# Substitutions in a minibinder against an archaeal nickel-responsive regulator

A lone methionine lay among valines, isoleucines and leucines on the strands that formed most of the binding site. The target was a putative nickel-responsive regulator from Archaea, and the binder was a 72-residue helical miniprotein.

Target sequence: MDTEQTSQEDHEKTIIRTGISLPKTLLAKFDSMLEETRYTSRSNAIRDAMGKWMAEFEGLTAGKEMKVGALMVLYNHTKGAADALTELQHHFTETIISSIHVHLDIKKCLEIIVVRGRGEKVKKLSSKIIGGKGIEEVKSLLITPQ

Starting binder: SRHRERVRAIIRRLLAVEGPEMRLIAGAVAEAIALVVEAARRNGGYSLEAVIDQLEEGAVPVEEALERRRRQ

At the start, the binder's helix 2 lay across that methionine, M72, and the target's V68, V114 and I143. The following loop reached the target's L104, and helix 3 ran past its V102 and I97.

All structures and outcomes were computed, and nothing was measured in a lab. Each mutant was compared with the parent sequence, the best design so far, and only improvements were carried forward.

## 1. E31R

E31, in the binder's helix 2, rested against the target's L141. Once arginine was introduced, the predicted interaction weakened sharply. The mutant could not be placed reliably on the target, so contacts could not show whether reversed charge or added length was responsible.

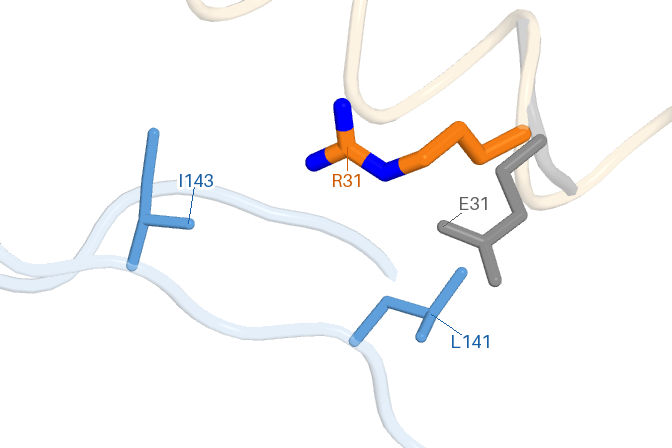
E31R, with the old side chain in gray, the new one in orange and the target's L141 and I143 in blue. In every panel, a dashed line is a polar contact in that particular model; the text goes by what most predictions agree on, which may be fewer bonds.

## 2. G44P

G44, in the binder's loop between helices 2 and 3, had no consistent target contact. Proline there seemed to help predicted binding greatly, and this mutant became the parent sequence.

P44 made no consistent contact either, but the binder shifted. Its E21 moved from the target's P145 to R116, its I25 and L66 met the target's I97, and its N43 lost a hydrogen bond to the target's D105. Proline may have stiffened the loop in a shape that positioned the helices well.

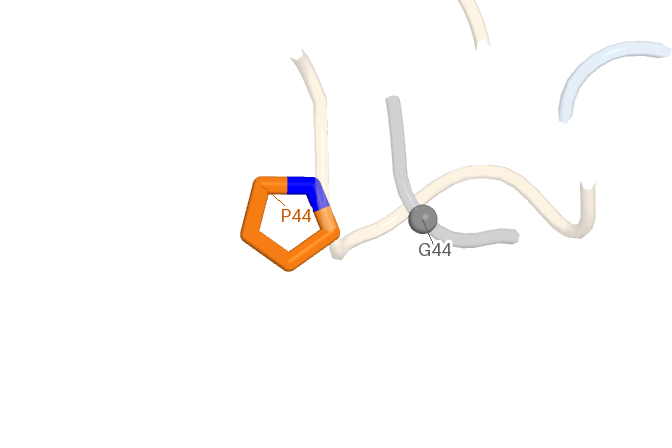
G44P, with no target residue near enough to draw.

## 3. L24E

The binder's L24, in helix 2, lay against the target's I143 and P145. With glutamate present, the binder's hold was expected to loosen considerably. E24 only grazed the target's I143 and Q146, and the binder shifted. A charged group was probably a poor cover for this nonpolar patch.

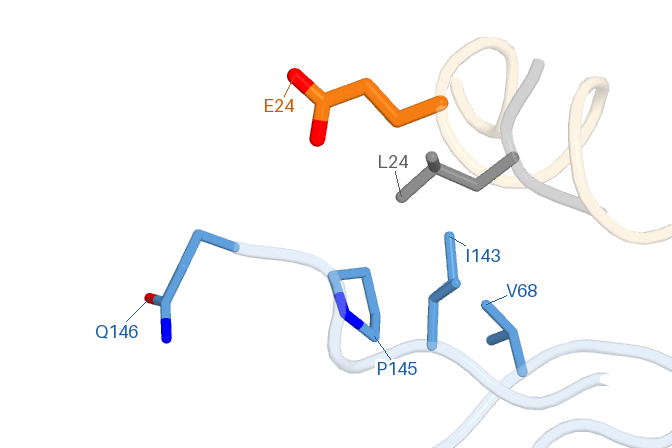
L24E beside the target's V68, I143, P145 and Q146.

## 4. L55W

L55, in the binder's helix 3, touched the target's V102. Once tryptophan replaced it, the modelled interaction became much weaker. W55 met the target's I100 and V114 instead, and the binder's L24 left the target's P145. The large ring apparently could not fit without displacing the binder.

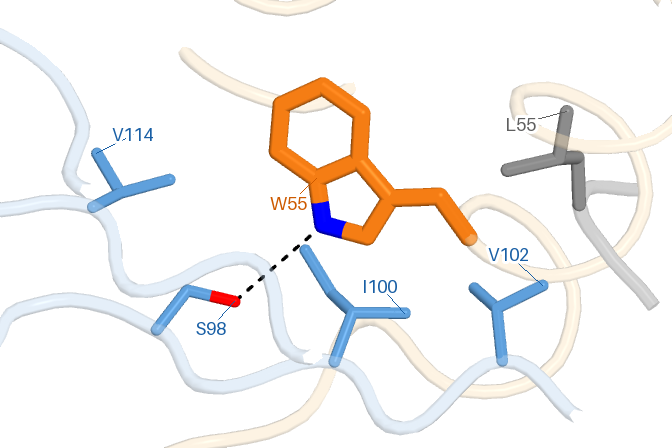
L55W with the target's S98, I100, V102 and V114.

## 5. V36I

V36, late in the binder's helix 2, contacted the target's L110. Isoleucine appeared to hurt predicted binding badly. I36 touched both M72 and L110 on the target, but the binder sat in a different arrangement, suggesting that the original fit had no room for another carbon.

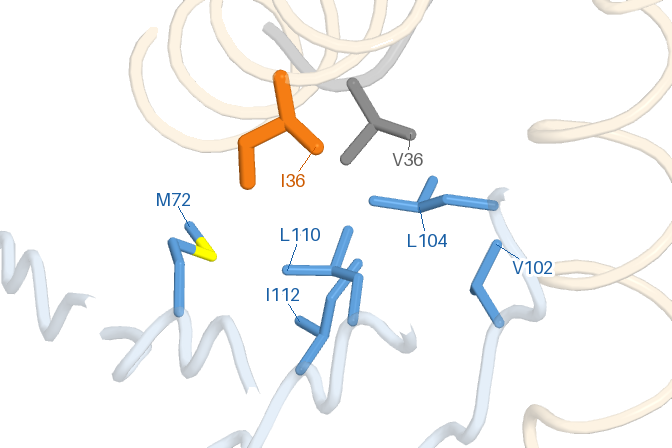
V36I among the target's M72, V102, L104, L110 and I112.

## 6. L55F

This substitution put phenylalanine in place of the binder's L55, next to the target's V102. With it present, the computed hold loosened drastically. No dependable placement emerged. Together with the tryptophan result, this suggested that aromatic bulk did not suit the space leucine occupied.

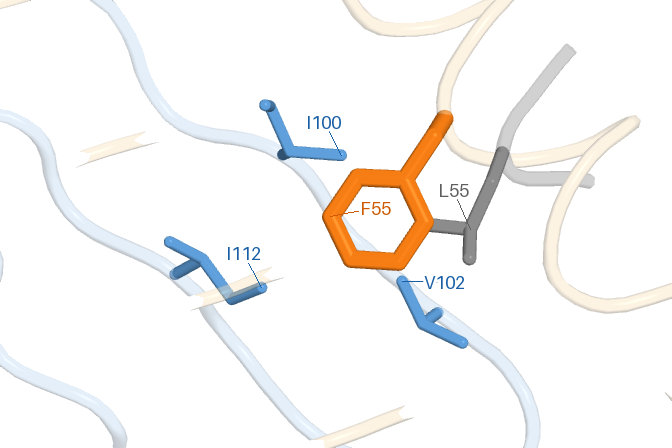
L55F near the target's I100, V102 and I112.

## 7. I25L

The binder's I25, in helix 2, touched the target's V68 and I97. Once it became leucine, the predicted interaction weakened. L25 kept the target's V68 but exchanged I97 for G69 and V114, while the binder's E21 lost contact with the target's R116. Isoleucine's branch near the backbone may have matched this surface better.

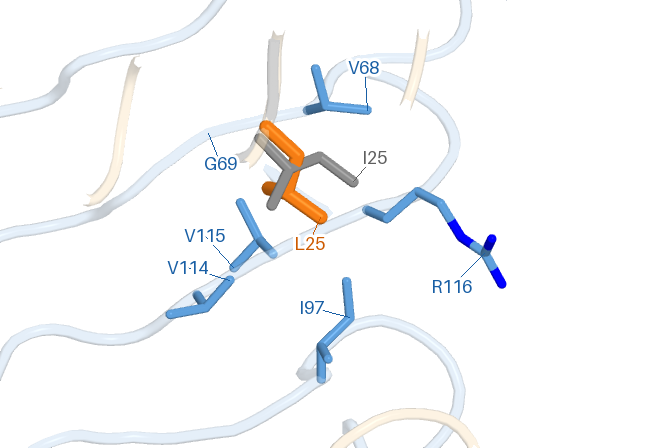
I25L with the target's V68, G69, I97, V114 and R116.

## 8. V29I

V29, midway along the binder's helix 2, sat on the target's V114. Isoleucine seemed to do considerable harm to modelled binding. I29 kept that contact, but the binder shifted and its E21 left the target's V68 and R116. The added carbon may have wedged the helix out of position.

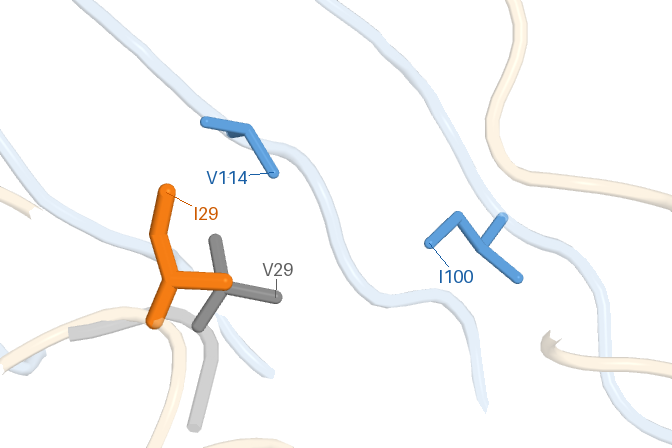
V29I beside the target's I100 and V114.

## 9. L66I

The binder's L66, in helix 3, leaned on the target's I97. With isoleucine there, the hold was predicted to stay about the same, and the parent sequence kept leucine. I66 preserved the contact, although the binder's R69 lost a hydrogen bond to the backbone of the target's I97. Either nonpolar shape apparently served.

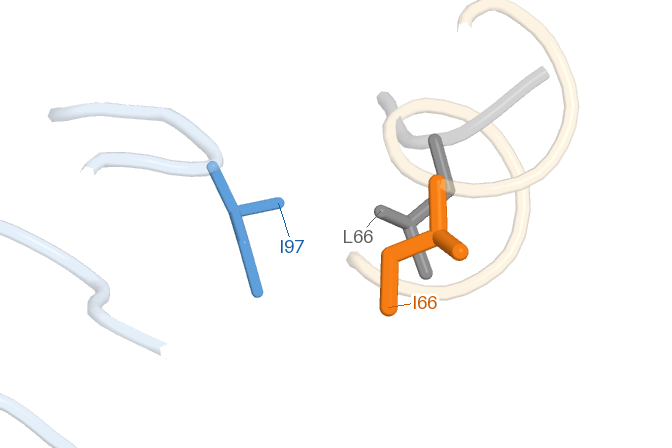
L66I next to the target's I97.

## 10. V36P

Proline replaced the binder's V36, the helix 2 partner of the target's L110. Once it was introduced, the computed interaction weakened greatly. P36 still touched that leucine, but the binder moved and its L24 lost the target's I143. Lacking a backbone amide hydrogen, proline probably distorted the helix.

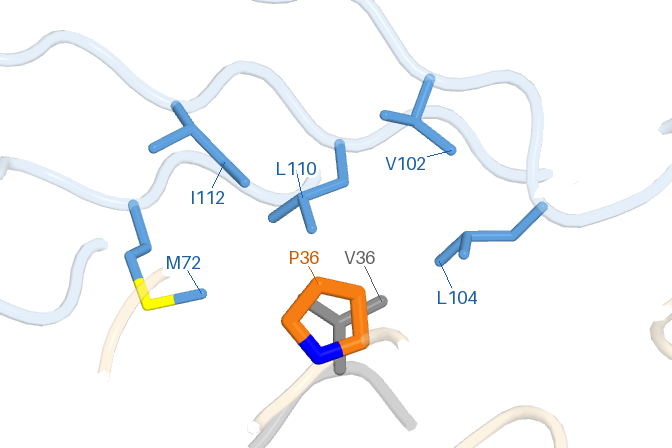
V36P among the target's M72, V102, L104, L110 and I112.

## 11. A28L

The binder's small A28, in helix 2, lay over the target's G69. Leucine appeared very damaging to predicted binding. L28 also reached the target's V68 and I143, but the binder's E21 and L35 lost the target's V68 and K139, respectively. Alanine facing glycine probably allowed a close approach that leucine obstructed.

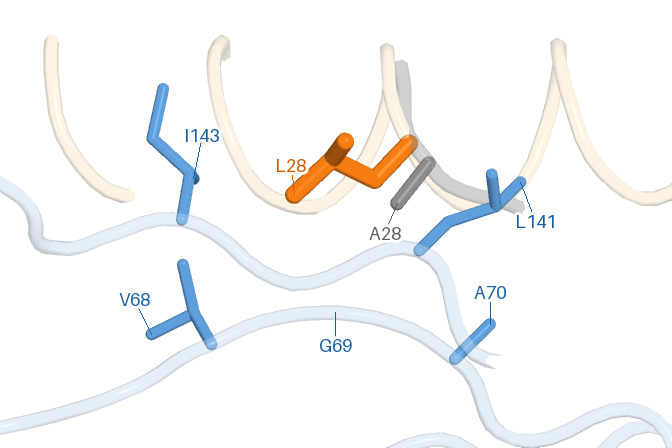
A28L with the target's V68, G69, A70, L141 and I143.

## 12. I25T

Threonine replaced the binder's I25, which spanned the target's V68 and I97. With this substitution present, the expected hold was far looser. T25 retained only the valine contact, and the binder shifted. Threonine kept the branching but was shorter and polar, so it likely covered these hydrophobic residues poorly.

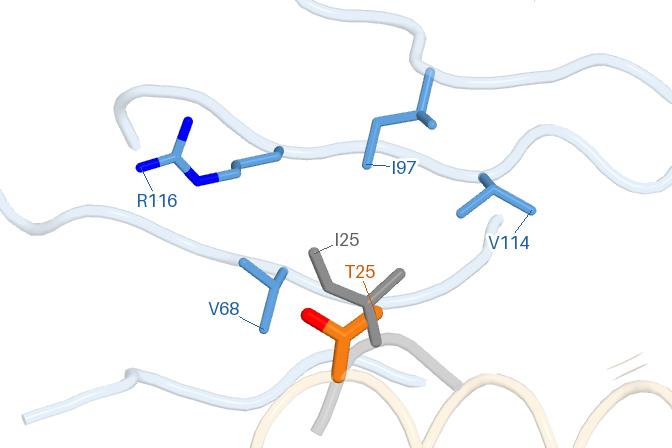
I25T near the target's V68, I97, V114 and R116.

## 13. V29W

The binder's V29, resting on the target's V114, became tryptophan. Once the ring was introduced, the predicted interaction weakened severely. W29 spread across the target's S98, I100 and V114, while the binder's A32 lost the target's I112. As with isoleucine, extra bulk seemed to disturb the seating of the surrounding helix.

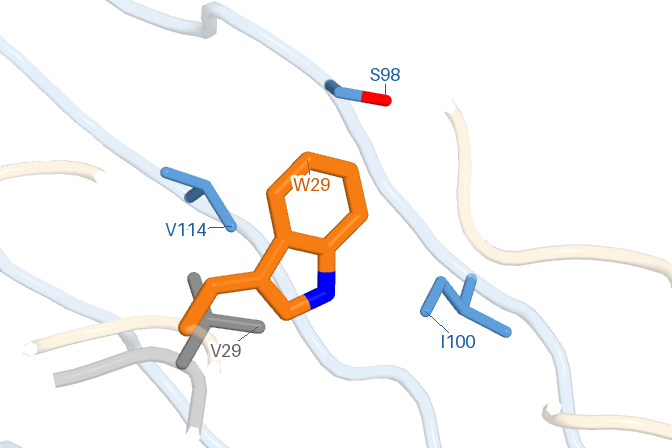
V29W with the target's S98, I100 and V114.

## 14. L24Y

Tyrosine took the place of the binder's L24, against the target's I143 and P145. It seemed to hurt computed binding. Y24 kept both partners, though the binder's distant R69 lost its hydrogen bond to the target's I97 backbone. The local contacts did not explain the decline, but their survival may be why tyrosine cost less than glutamate.

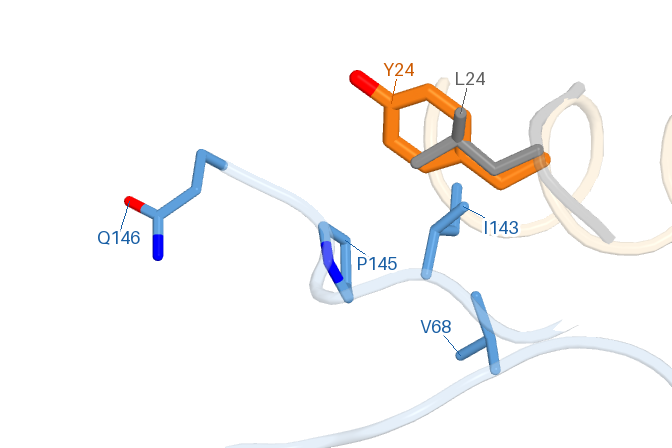
L24Y beside the target's V68, I143, P145 and Q146.

## 15. V51L

V51, in the binder's helix 3, touched the target's V102. With leucine in its place, the hold was predicted to loosen greatly. The modelled complex was too uncertain to interpret. Crowding was a possible cause, since the binder's Q54 and L55 shared the same target valine.

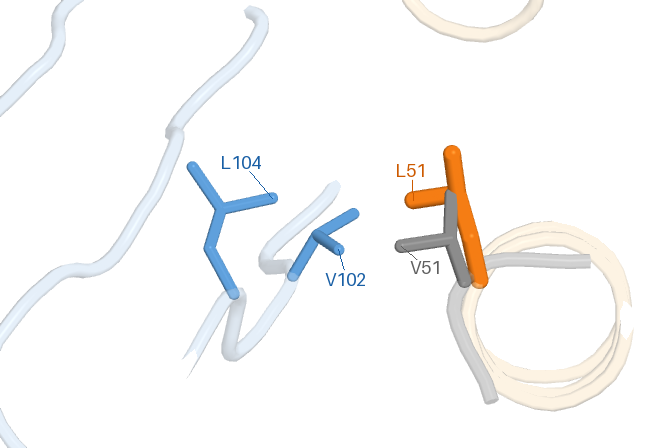
V51L near the target's V102 and L104.

## 16. Y46R

The binder's loop residue Y46 lay against the target's L104 and D105. Once arginine was substituted, the modelled interaction became far weaker. R46 made a backbone-to-backbone hydrogen bond with the target's L104, but the packing disappeared and the binder shifted. A flexible, charged chain probably could not replace the flat ring.

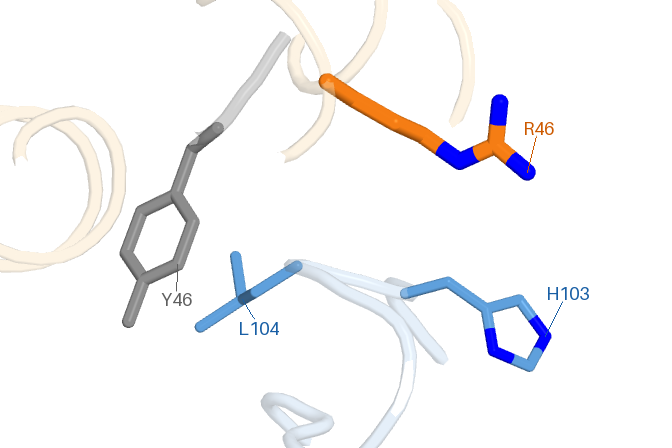
Y46R by the target's H103 and L104, with the old binder laid onto the new pose.

## 17. Y46Q

Glutamine replaced the same binder tyrosine, the partner of the target's L104 and D105. It appeared to hurt predicted binding severely. Q46 hydrogen-bonded to the backbone of the target's H103, and the binder again shifted. Both substitutions suggested that a hydrogen bond was poor compensation for the ring's packing.

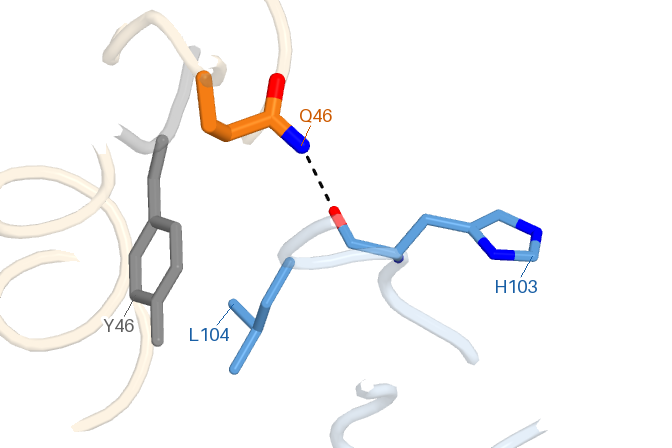
Y46Q by the target's H103 and L104, with the old binder superimposed on the new pose.

## 18. I33P

The binder's I33, in helix 2, only brushed the target's I112. With proline present, the computed hold loosened dramatically. P33 had no consistent target contact, and the binder adopted a different placement. With so little direct contact to lose, disruption of the helix was the likelier cause.

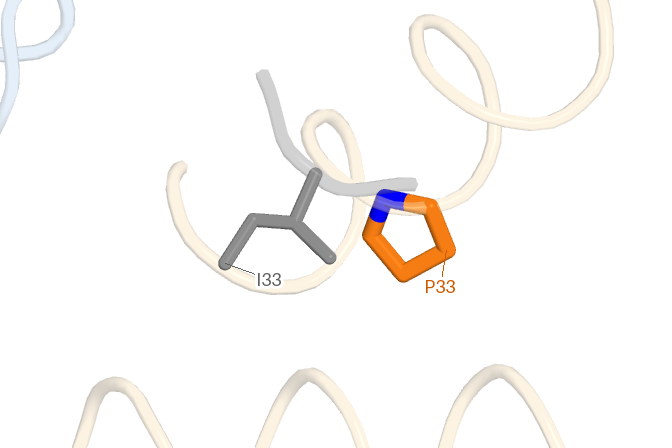
I33P, with the old binder overlaid on the new pose and no target residue near enough to draw.

## 19. Q54N

Q54, in the binder's helix 3, touched the target's V102 and H103 and hydrogen-bonded to that histidine's backbone. Once asparagine was introduced, the predicted interaction strengthened, and this mutant became the parent sequence.

N54 kept the hydrogen bond and the valine contact but no longer lay against the histidine. The binder's V62 gained the target's I100 and V114. The shorter amide may have let helix 3 settle more favorably, even though the binder's R69 lost hydrogen bonds to the target's I96 and I97 backbone and approached its similarly charged R116.

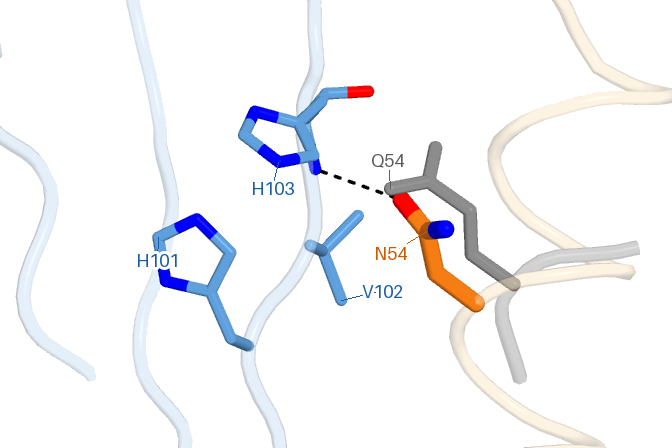
Q54N with the target's H101, V102 and H103.

## The final design and what the target favored

The best design carried G44P and Q54N. It was predicted to bind far better than the starting binder, and its interface was modelled with confidence.

Final binder: SRHRERVRAIIRRLLAVEGPEMRLIAGAVAEAIALVVEAARRNPGYSLEAVIDNLEEGAVPVEEALERRRRQ

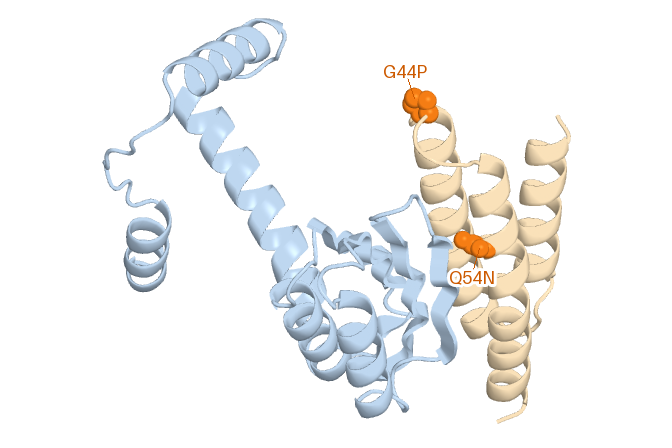
The final complex, with the target in pale blue, the binder in pale orange and the G44P and Q54N side chains as orange spheres.

The predictions favored an unbroken helix 2 with closely fitted nonpolar side chains. These were leucine at binder position 24 against the target's I143 and P145, isoleucine at 25 against its V68, alanine at 28 over its G69, and valines at 29 and 36 against its V114 and L110. The binder's A32 and L35 covered the target's M72, and its E21 formed a salt bridge with the target's R116, though these positions were never varied.

In the binder's loop, the predictions preferred proline at 44 and tyrosine at 46, the latter against the target's L104 and D105. In helix 3, they favored V51, N54 and L55 around the target's V102, with the short amide bonding to the target's backbone. Binder position 66 accepted either leucine or isoleucine.

The predictions argued against added bulk at binder positions 24, 28, 29, 36, 51 and 55, even where it reached more of the target. They also disfavored glutamate at 24, leucine or threonine at 25, arginine at 31, loss of the ring at 46, and proline within helix 2.